Designing an antibody Fv against an HTH rpiR-type domain protein

The starting design is an antibody Fv modelled against a largely helical surface of an HTH rpiR-type domain-containing protein from Mesorhizobium. All structures here are computed, and every verdict on binding is a prediction drawn from a modelled interface, with nothing measured.

Target: MKDAISATRPAIASSSGTASAACVPPSDLTALKQRLIGNSRALSKVVTRIARFALENPAEIAMSNGRKIANLLAVSPSSVTRFATALGFQNYAELRRFFQREVIKARQARN

Starting design: VH: DVQLQESGPSLVKPSQTLSLTCSVTGDSVASDIWSWIRKFPGNRLEYMGFVDDEGLAYYNPSLKSRISITRDTSKNQYYLDLNSVTTEDTATYYCANTNEVYWGQGTLVTVSA VL: DIVLTQSPATLSVTPGNSVSLSCRASQSVSSSVHWYQQKSHESPRLLIKYASTLQSGIPSRFSGSGSGTDFTLSINSVETEDFGMYFCQQRYSLPPTFGGGTKLEIK

This is the structural model for those sequences.
């Protein structure tokens, strides 16, 4: 029984998934930009290209599905999914909902 | 091979609801995001709104609570309802996918007593 | 709403000559501008997306440029089938908005 305590160090690693801040989506577009800047060295060239497109064309993300974005940017559908998950979203549809809210919120703030 | 076709009345009386159908062939309504756009006399275009591939809609604030865009995936159609119309709603109405590569032919709707 | 101002309202050109059409946005729209052609009794036809990307199937004599607030559609060596209306559209902000159009007509 006492030897189980020495083996519990791997158990600390088993709970690390709940402590990851990268699994939580950004709260707004500013937080999204800051996460992309902070993660810039870890992102692939393809994911970086998708990110640049999204920041330059936020309403286009709000008006497109993942298949359309992949075709538009000549990237794989899995790359579009990886872009979403790298930002803490479960899938592209959640990323799209985030952009839809942010684009509408920005318009309301101007009115 | 994707085709969109508008259908509905060509004449609507003021205060009534303008109702249009877009029938889609060559693609699934469930798999894309679909728009309504209108062109007024004098060549002014207005984006009216869209329904997304989860069935949620966005509406141009200029139309406020007068507009509804819905879909029926079993019929492969999506719809425009515009309430309380006036003569200022006289326009050619287009359905289109959101990347606006595919457009219907357009249907002229006249609002007149 | 973002206002797009197109100029000139009408542009007369002899076939074979080149033209440029202007679209100016009331605020920055990055590169989120599309260009459409519409001939009489036809639906709009997408020519250029994202300021400068030629849509598949559009002749290479069409090109687009610009970012921010100033955008240009250029037609090199205008052909007779090019006459009609041209609209810019911004897709940076919701709702997307269109310019008032430029009529390209034969001189």
């Amino acid at each position: 029984m006492k030897d189980a305590i020495s083996a519990t160090r791997p158990a600390i690693a088993s709970s690390s998934g709940t402590a990851s801040a990268a699994c939580v989506p950004p709260s707004d577009l500013t937080a999204l930009k800051q996460r992309l800047i902070g993660n810039s060295r870890a992102l692939s060239k393809v994911v970086t290209r998708i990110a640049r497109f999204a920041l330059e064309n936020p309403a286009e993300i709000a008006m497109s599905n993942g298949r359309k974005i992949a075709n538009l940017l000549a990237v794989s559908p899995s790359s579009v999914t990886r872009f979403a998950t790298a930002l803490g979203f479960q899938n592209y549809a959640e990323l799209r909902r985030f952009f839809q809210r942010e684009v509408i919120k920005a318009r309301q703030a101007r009115n | 091979d994707v085709q969109l076709q508008e259908s509905g009345p060509s004449l609507v009386k003021p205060s009534q609801t303008l109702s249009l159908t877009c029938s889609v062939t060559g693609d699934s309504v469930a798999s894309d995001i679909w728009s309504w756009i209108r062109k007024f006399p004098g060549n002014r275009l207005e984006y009216m709104g869209f329904v997304d591939d989860e069935g949620l809609a966005y509406y141009n604030p200029s139309l406020k609570s007068r507009i509804s865009i819905t879909r029926d995936t079993s019929k492969n159609q999506y719809y425009l309802d515009l309430n309380s119309v006036t003569t200022e709603d006289t326009a050619t109405y287009y359905c289109a996918n959101t990347n606006e590569v595919y457009w219907g032919q357009g249907t002229l709707v006249t609002v007149s007593a | 709403d973002i206002v797009l101002t197109q100029s000139p309202a009408t542009l007369s050109v002899t076939p074979g000559n080149s033209v440029s059409l202007s679209c100016r946005a009331s605020q920055s729209v990055s590169s989120s501008v599309h260009w459409y052609q519409q001939k009489s009794h036809e639906s709009p036809r997408l020519l250029i997306k994202y300021a400068s990307t030629l849509q598949s199937g559009i002749p290479s004599r069409f090109s687009g440029s610009g970012s921010g607030t100033d955008f240009t559609l250029s037609i090199n060596s205008v052909e007779t089938e090019d006459f009609g209306m041209y609209f810019c559209q911004q897709r940076y902000s919701l709702p997307p908005t269109f310019g008032g159009g430029t009529k390209l007509e034969i001189k």

Numbering runs sequentially along each chain. Binder residues are marked VH or VL, and unmarked residues belong to the target.

Acidic side chains in CDR-H1 and CDR-H2 form salt bridges with Lys68, Arg96 and Arg97. The VL loops lie along the stretch from Glu56 to Glu60, and both chains gather around Met63. Each candidate is made from the best design so far, called the parent.

1. How would VH Y58F/VL P95N change engagement with the target? Predicted engagement is about the same, and the parent stays. Without its hydroxyl, VH Phe58 in CDR-H2 still rests against Ile104 and also reaches Gln100. VL Asn95 in CDR-L3 only grazes Arg107, where the proline sat snugly. Nearby, VH Asn99 gains contact with Lys68, while VH Ile33 loses Met63 and VL Leu94 loses Ala59. Gains and losses may be cancelling.

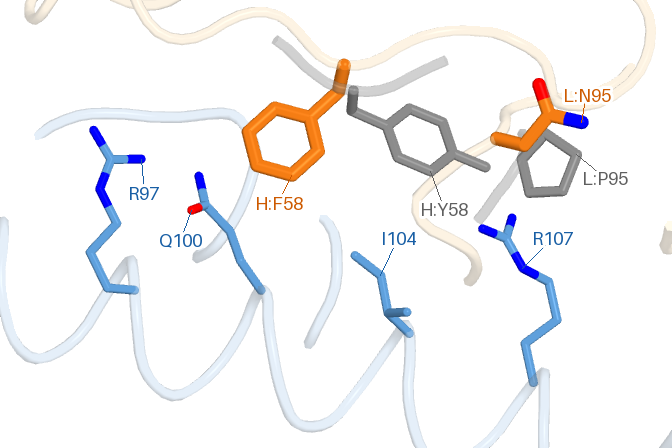
VH Y58F/VL P95N beside target Arg97, Gln100, Ile104 and Arg107, with old side chains gray, new ones orange and target residues blue. These views use one predicted model apiece and draw its polar contacts as dashes; the discussion ignores those that don't recur across predictions.

2. Does VH N99Q cost anything in binding? No, it is predicted to gain binding, and this candidate becomes the parent. In CDR-H3, VH Asn99 only brushes Lys68. Glutamine lies against that lysine and hydrogen bonds to Ser64, and VH Asp52 also settles against Arg96. The extra methylene probably lets the same amide group reach a partner that was too far away.

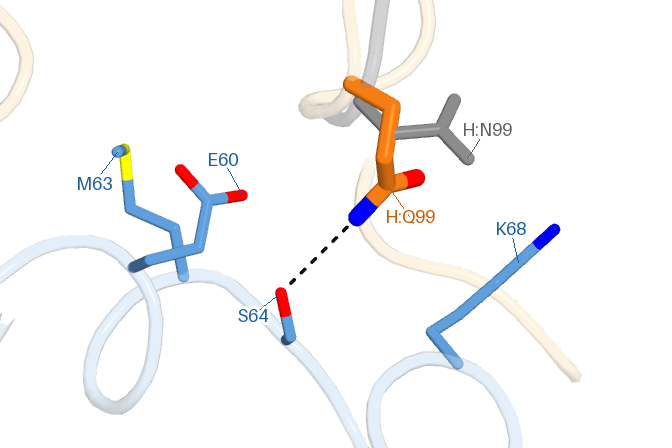
VH N99Q with target Glu60, Met63, Ser64 and Lys68.

3. Would the VL Y92Q candidate bind less well than the parent? Yes, less well in the model, so it is dropped. VL Tyr92 in CDR-L3 lays its ring against Glu56 and Pro58, whereas glutamine merely skims that stretch. VL Ser30 and VL Ser32 also lose their hydrogen bonds to the Glu56 backbone, and VH Asp53 loses its bond to Asn65. The broad ring seems to help seat the neighbouring loop too.

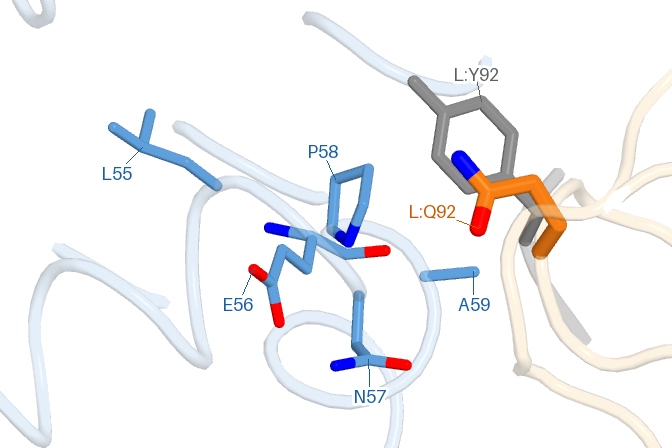
VL Y92Q with the target stretch from Leu55 to Ala59.

4. Would VH S31R leave the binder binding any differently? No, essentially no differently by prediction, and the parent stands. Position 31 in CDR-H1 makes backbone hydrogen bonds with Asn65 and Arg67, and these survive the mutation. The arginine puts a positive charge near Arg67, apparently at little cost.

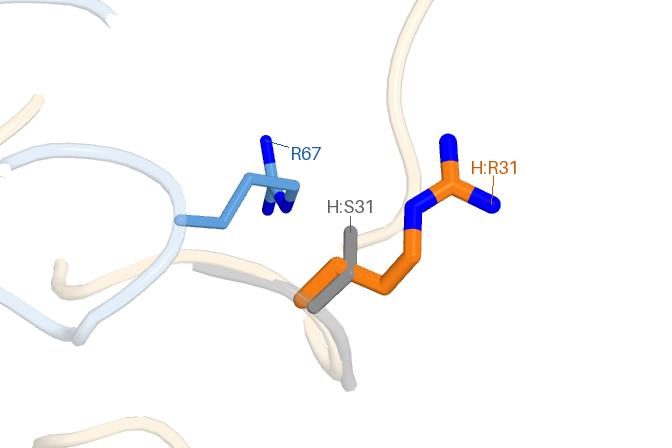
VH S31R beside target Arg67.

5. Say what VL R91M does to the interaction. It is predicted to loosen it greatly, and the mutation is discarded. VL Arg91 in CDR-L3 both forms a salt bridge with Glu60 and leans against Met63. Methionine keeps only the nonpolar contact. VL Lys49 picks up a salt bridge to Glu60 and VH Tyr47 meets Met63, but these fail to compensate, suggesting that the positive charge matters at this particular spot.

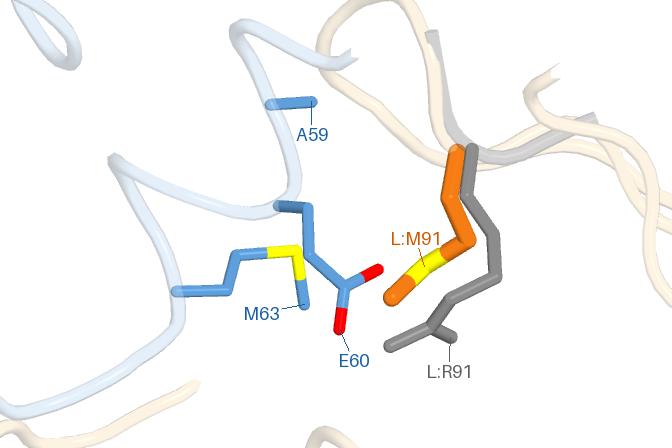
VL R91M with target Ala59, Glu60 and Met63.

6. Compared with the parent, does VL Y50H improve binding? No, predicted binding is on a par, so the tyrosine stays. VL Tyr50 in CDR-L2 touches Phe53, Asn57, Glu60 and Leu72 and hydrogen bonds to Glu60. Histidine keeps that bond and the contacts with Glu60 and Leu72, giving up Phe53 and Asn57. A smaller polar ring appears to be enough.

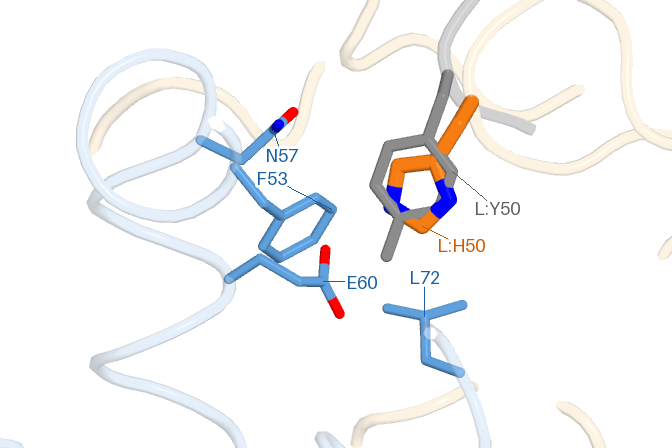
VL Y50H with target Phe53, Asn57, Glu60 and Leu72.

7. How would VL Y50E/R91T change engagement with the target? It weakens predicted engagement severely and is not kept. The model cannot place this candidate reliably, so its contacts are unknown. Threonine removes the charge that paired with Glu60, while glutamate replaces a ring with a negative charge near that same acid. Repulsion is plausible, but losing the arginine was already very costly in candidate 5, so the glutamate's share is unclear.

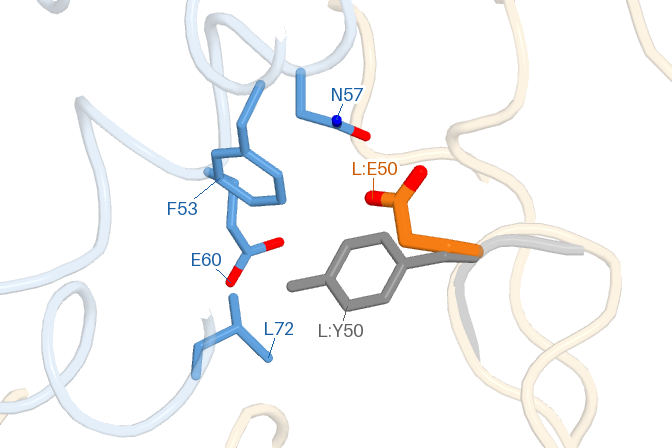
VL Y50E laid onto the parent's pose, with target Phe53, Asn57, Glu60 and Leu72.

8. Does VH I33F/VL S30L cost anything in binding? No, the model shows a gain, and both mutations pass into the new parent. In CDR-H1, VH Ile33 touches Met63 and Ser64, and the larger phenylalanine extends this to Asn65 and Arg96. In CDR-L1, VL Leu30 still rests against Glu56 but cannot make the serine's hydrogen bond to its backbone. VL Gln27 gains contact with Arg110, and VH Asp52 lies less closely against Arg96. Fuller packing may explain the gain, though neither mutation is tested alone.

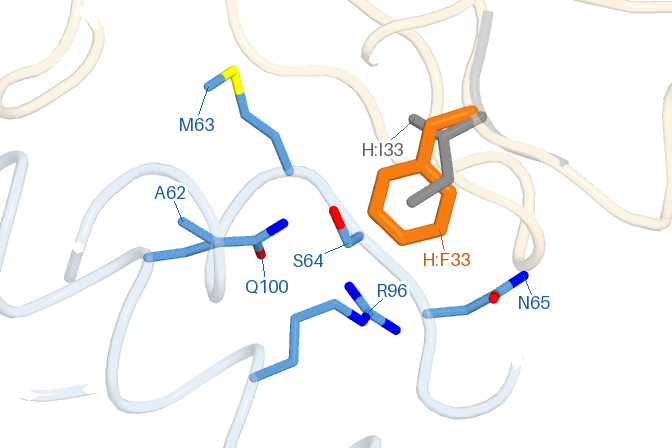
VH I33F with target Ala62, Met63, Ser64, Asn65, Arg96 and Gln100.

9. Would VH S31R, made on this new parent, bind less well? No, it is predicted to bind about as well, and it is set aside. The backbone hydrogen bonds with Asn65 and Arg67 persist, while VL Gln27 loses touch with Arg110. The long side chain again finds no new partner.

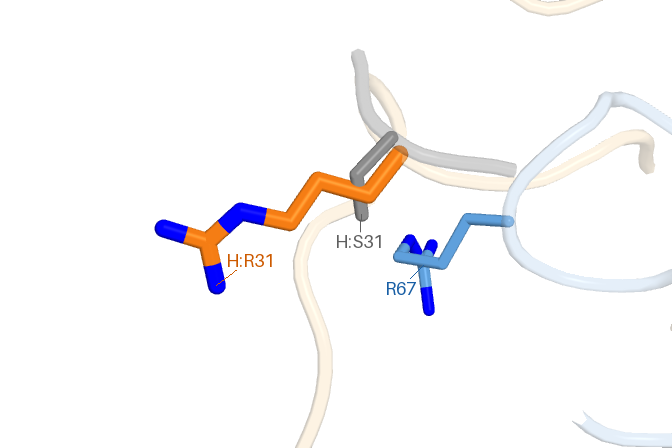
VH S31R in the updated parent, beside target Arg67.

10. Would VH S31D leave the binder binding any differently? No, the prediction is essentially unchanged, and the serine remains. Aspartate might be expected to pair with Arg67, but only the same backbone bonds appear. With neutral, positive and negative side chains faring alike, this position seems to work through its main chain.

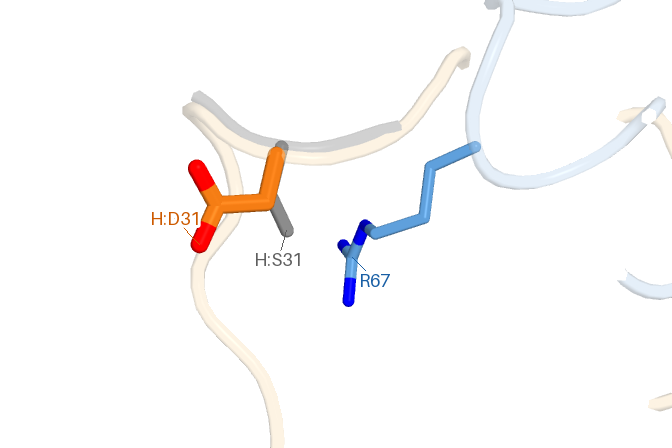
VH S31D beside target Arg67.

11. Say what VH D52E/Y58S does to the interaction. Nothing notable: the modelled interaction holds, and so does the parent. In CDR-H2, the longer VH Glu52 keeps the salt bridge to Arg96, adds another to Arg97 and hydrogen bonds to Gln100. However, VH Glu54 loses its bridges to both arginines, so the acids largely trade roles. VH Ser58 gives up the ring's contact with Ile104, and VH Pro61 leaves Arg107. These changes may offset one another.

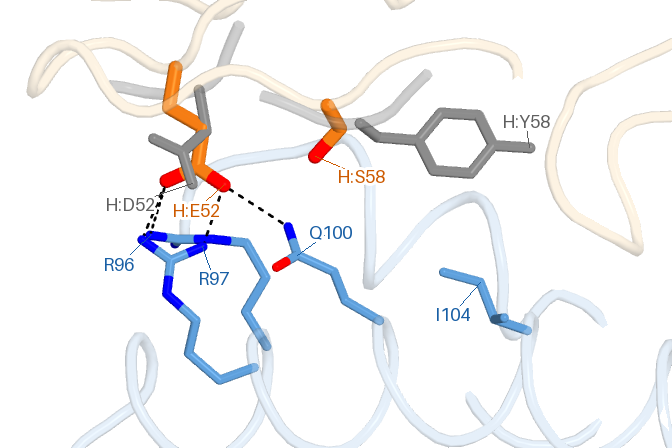
VH D52E/Y58S with target Arg96, Arg97, Gln100 and Ile104.

12. Compared with the parent, does VL L94M improve binding? No, computed binding is level, and the leucine is retained. VL Leu94 in CDR-L3 sits on a nonpolar patch formed by Ala59, Met63 and Val103. Methionine, similarly hydrophobic, covers the same patch, although VL Arg91 loses contact with Met63.

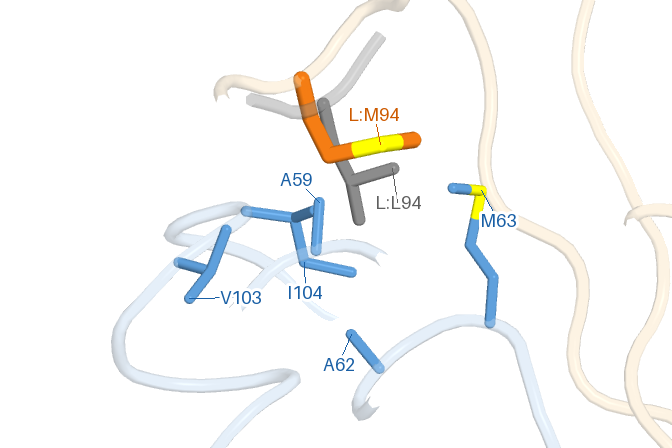
VL L94M with target Ala59, Ala62, Met63, Val103 and Ile104.

13. How would VL S32Y change engagement with the target? Predicted engagement falls sharply, and the candidate is dropped. VL Ser32 in CDR-L1 hydrogen bonds to Asn57 and the Glu56 backbone. With tyrosine, no dependable arrangement of the complex emerges. A likely reason is that a bulky ring cannot fit where a small hydroxyl comes so close to the target's main chain.

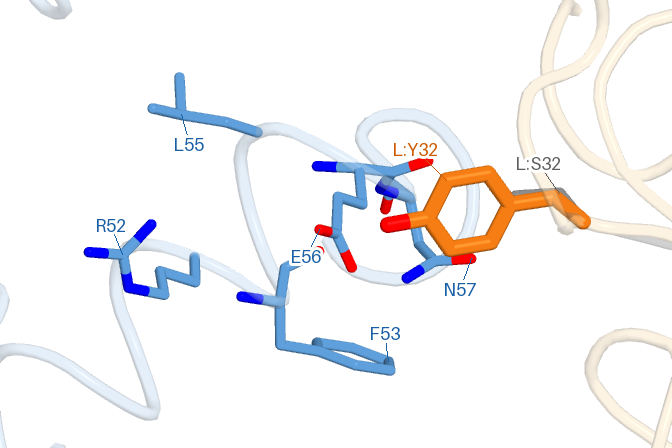
VL S32Y laid onto the parent's pose, with target Arg52, Phe53, Leu55, Glu56 and Asn57.

14. Does VL S32N cost anything in binding? Yes, binding is predicted to drop, though less than with tyrosine, and the serine stays. Asparagine keeps the hydrogen bond to Asn57 but loses the one to the Glu56 backbone. New contacts with Met63 from VH Tyr47 and VH Thr98 do not make up for it. Even a modestly larger polar group seems a poorer match here.

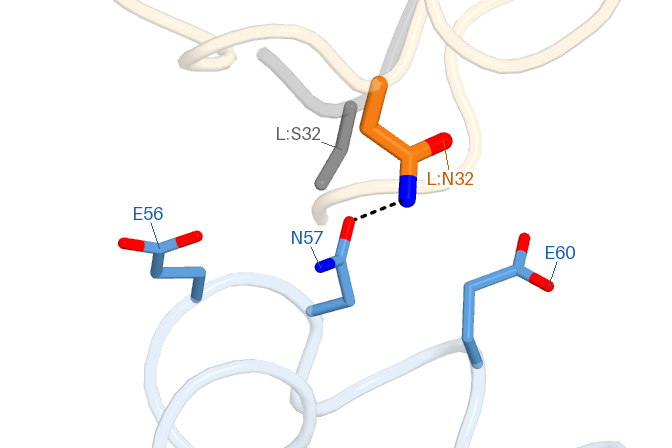
VL S32N with target Glu56, Asn57 and Glu60.

15. Would the VL L94I candidate bind less well than the parent? No, about as well in the model, and it is not carried forward. Isoleucine meets Ala59, Met63 and Val103 just as leucine does, while VL Gln27 slips from Arg110 and VL Arg91 from Met63. The patch appears to accept medium-sized hydrophobic side chains of varied shape.

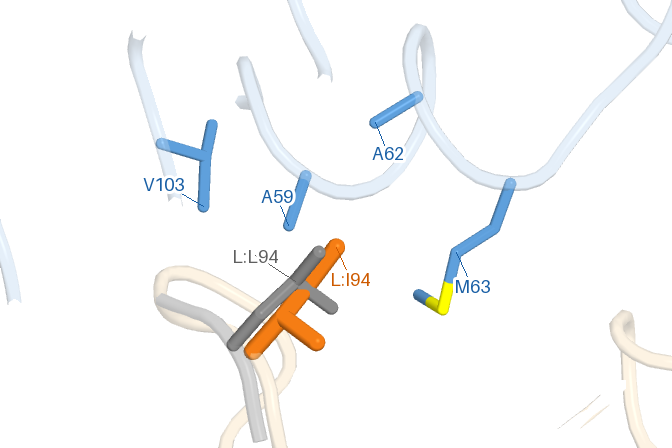
VL L94I with target Ala59, Ala62, Met63 and Val103.

16. Would VH T98Y/VL K49L leave the binder binding any differently? Yes, far more weakly by prediction, so neither mutation is kept. In the parent, VH Thr98 in CDR-H3 hydrogen bonds to the Met63 backbone, and the framework residue VL Lys49 only grazes Leu72. The candidate cannot be positioned with any certainty. Tyrosine may crowd the centre of the interface, but the loss of the lysine could also contribute.

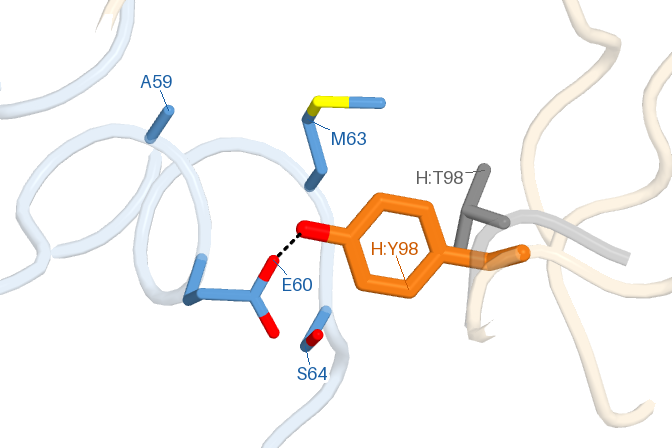
VH T98Y on the parent's pose, with target Ala59, Glu60, Met63 and Ser64.

17. Say what VH L56Q does to the interaction. It tightens the predicted interaction, and the mutation is kept. At this CDR-H2 position, neither the parent's leucine nor the glutamine makes lasting contact with the target, and VH Glu54 even loses its salt bridge to Arg96. The contacts do not explain the gain.

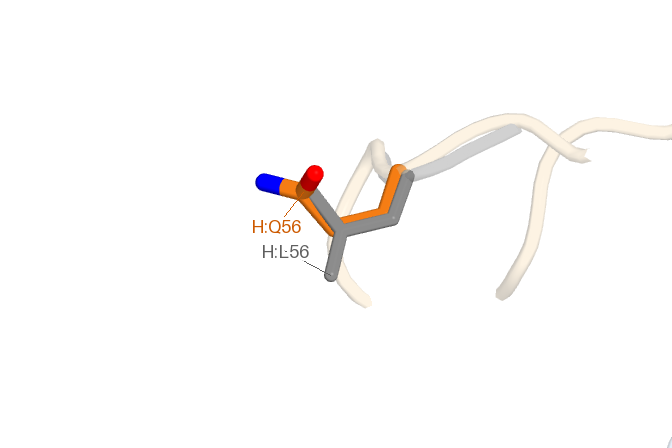
VH L56Q, with no target residue close enough to be drawn.

Candidate 17 is the best design overall. It carries VH I33F/L56Q/N99Q and VL S30L, and it is predicted to bind far better than the start, with a confidently modelled interface.

Final design: VH: DVQLQESGPSLVKPSQTLSLTCSVTGDSVASDFWSWIRKFPGNRLEYMGFVDDEGQAYYNPSLKSRISITRDTSKNQYYLDLNSVTTEDTATYYCANTQEVYWGQGTLVTVSA VL: DIVLTQSPATLSVTPGNSVSLSCRASQSVLSSVHWYQQKSHESPRLLIKYASTLQSGIPSRFSGSGSGTDFTLSINSVETEDFGMYFCQQRYSLPPTFGGGTKLEIK

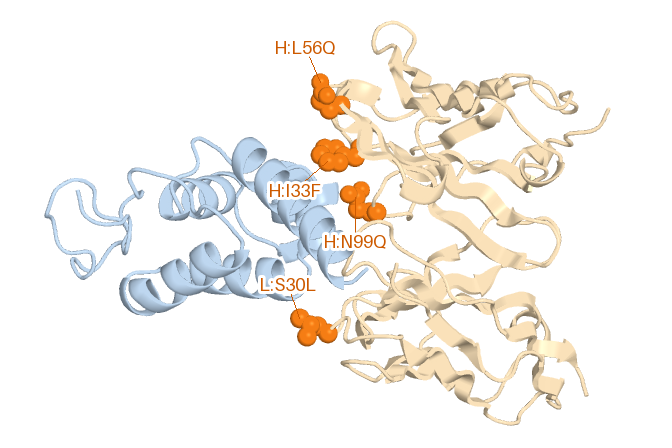
The final complex, with the target pale blue, the binder pale orange and the side chains that differ from the start as orange spheres.

The predictions favor a binder that surrounds Met63 with hydrophobic groups and meets the polar residues beside it precisely. They favor arginine at VL 91 to pair with Glu60, serine at VL 32 to bond with Glu56 and Asn57, and tyrosine at VL 92 over Glu56 and Pro58. Glutamine at VH 99 has the reach for Ser64 and Lys68. Phenylalanine at VH 33 and leucine at VL 30 are favored as a pair, and glutamine at VH 56 for reasons that remain unclear. Acids at VH 32, 52 and 54 face Lys68, Arg96 and Arg97 in the best model.

There is latitude at VH 31, which binds through its backbone, at VL 94, which takes leucine, methionine or isoleucine, and at VL 50, which takes tyrosine or histidine. The predictions argue against removing the charge at VL 91, enlarging VL 32 or trading the ring at VL 92 for glutamine. They also disfavor the combinations VL Y50E/R91T and VH T98Y/VL K49L.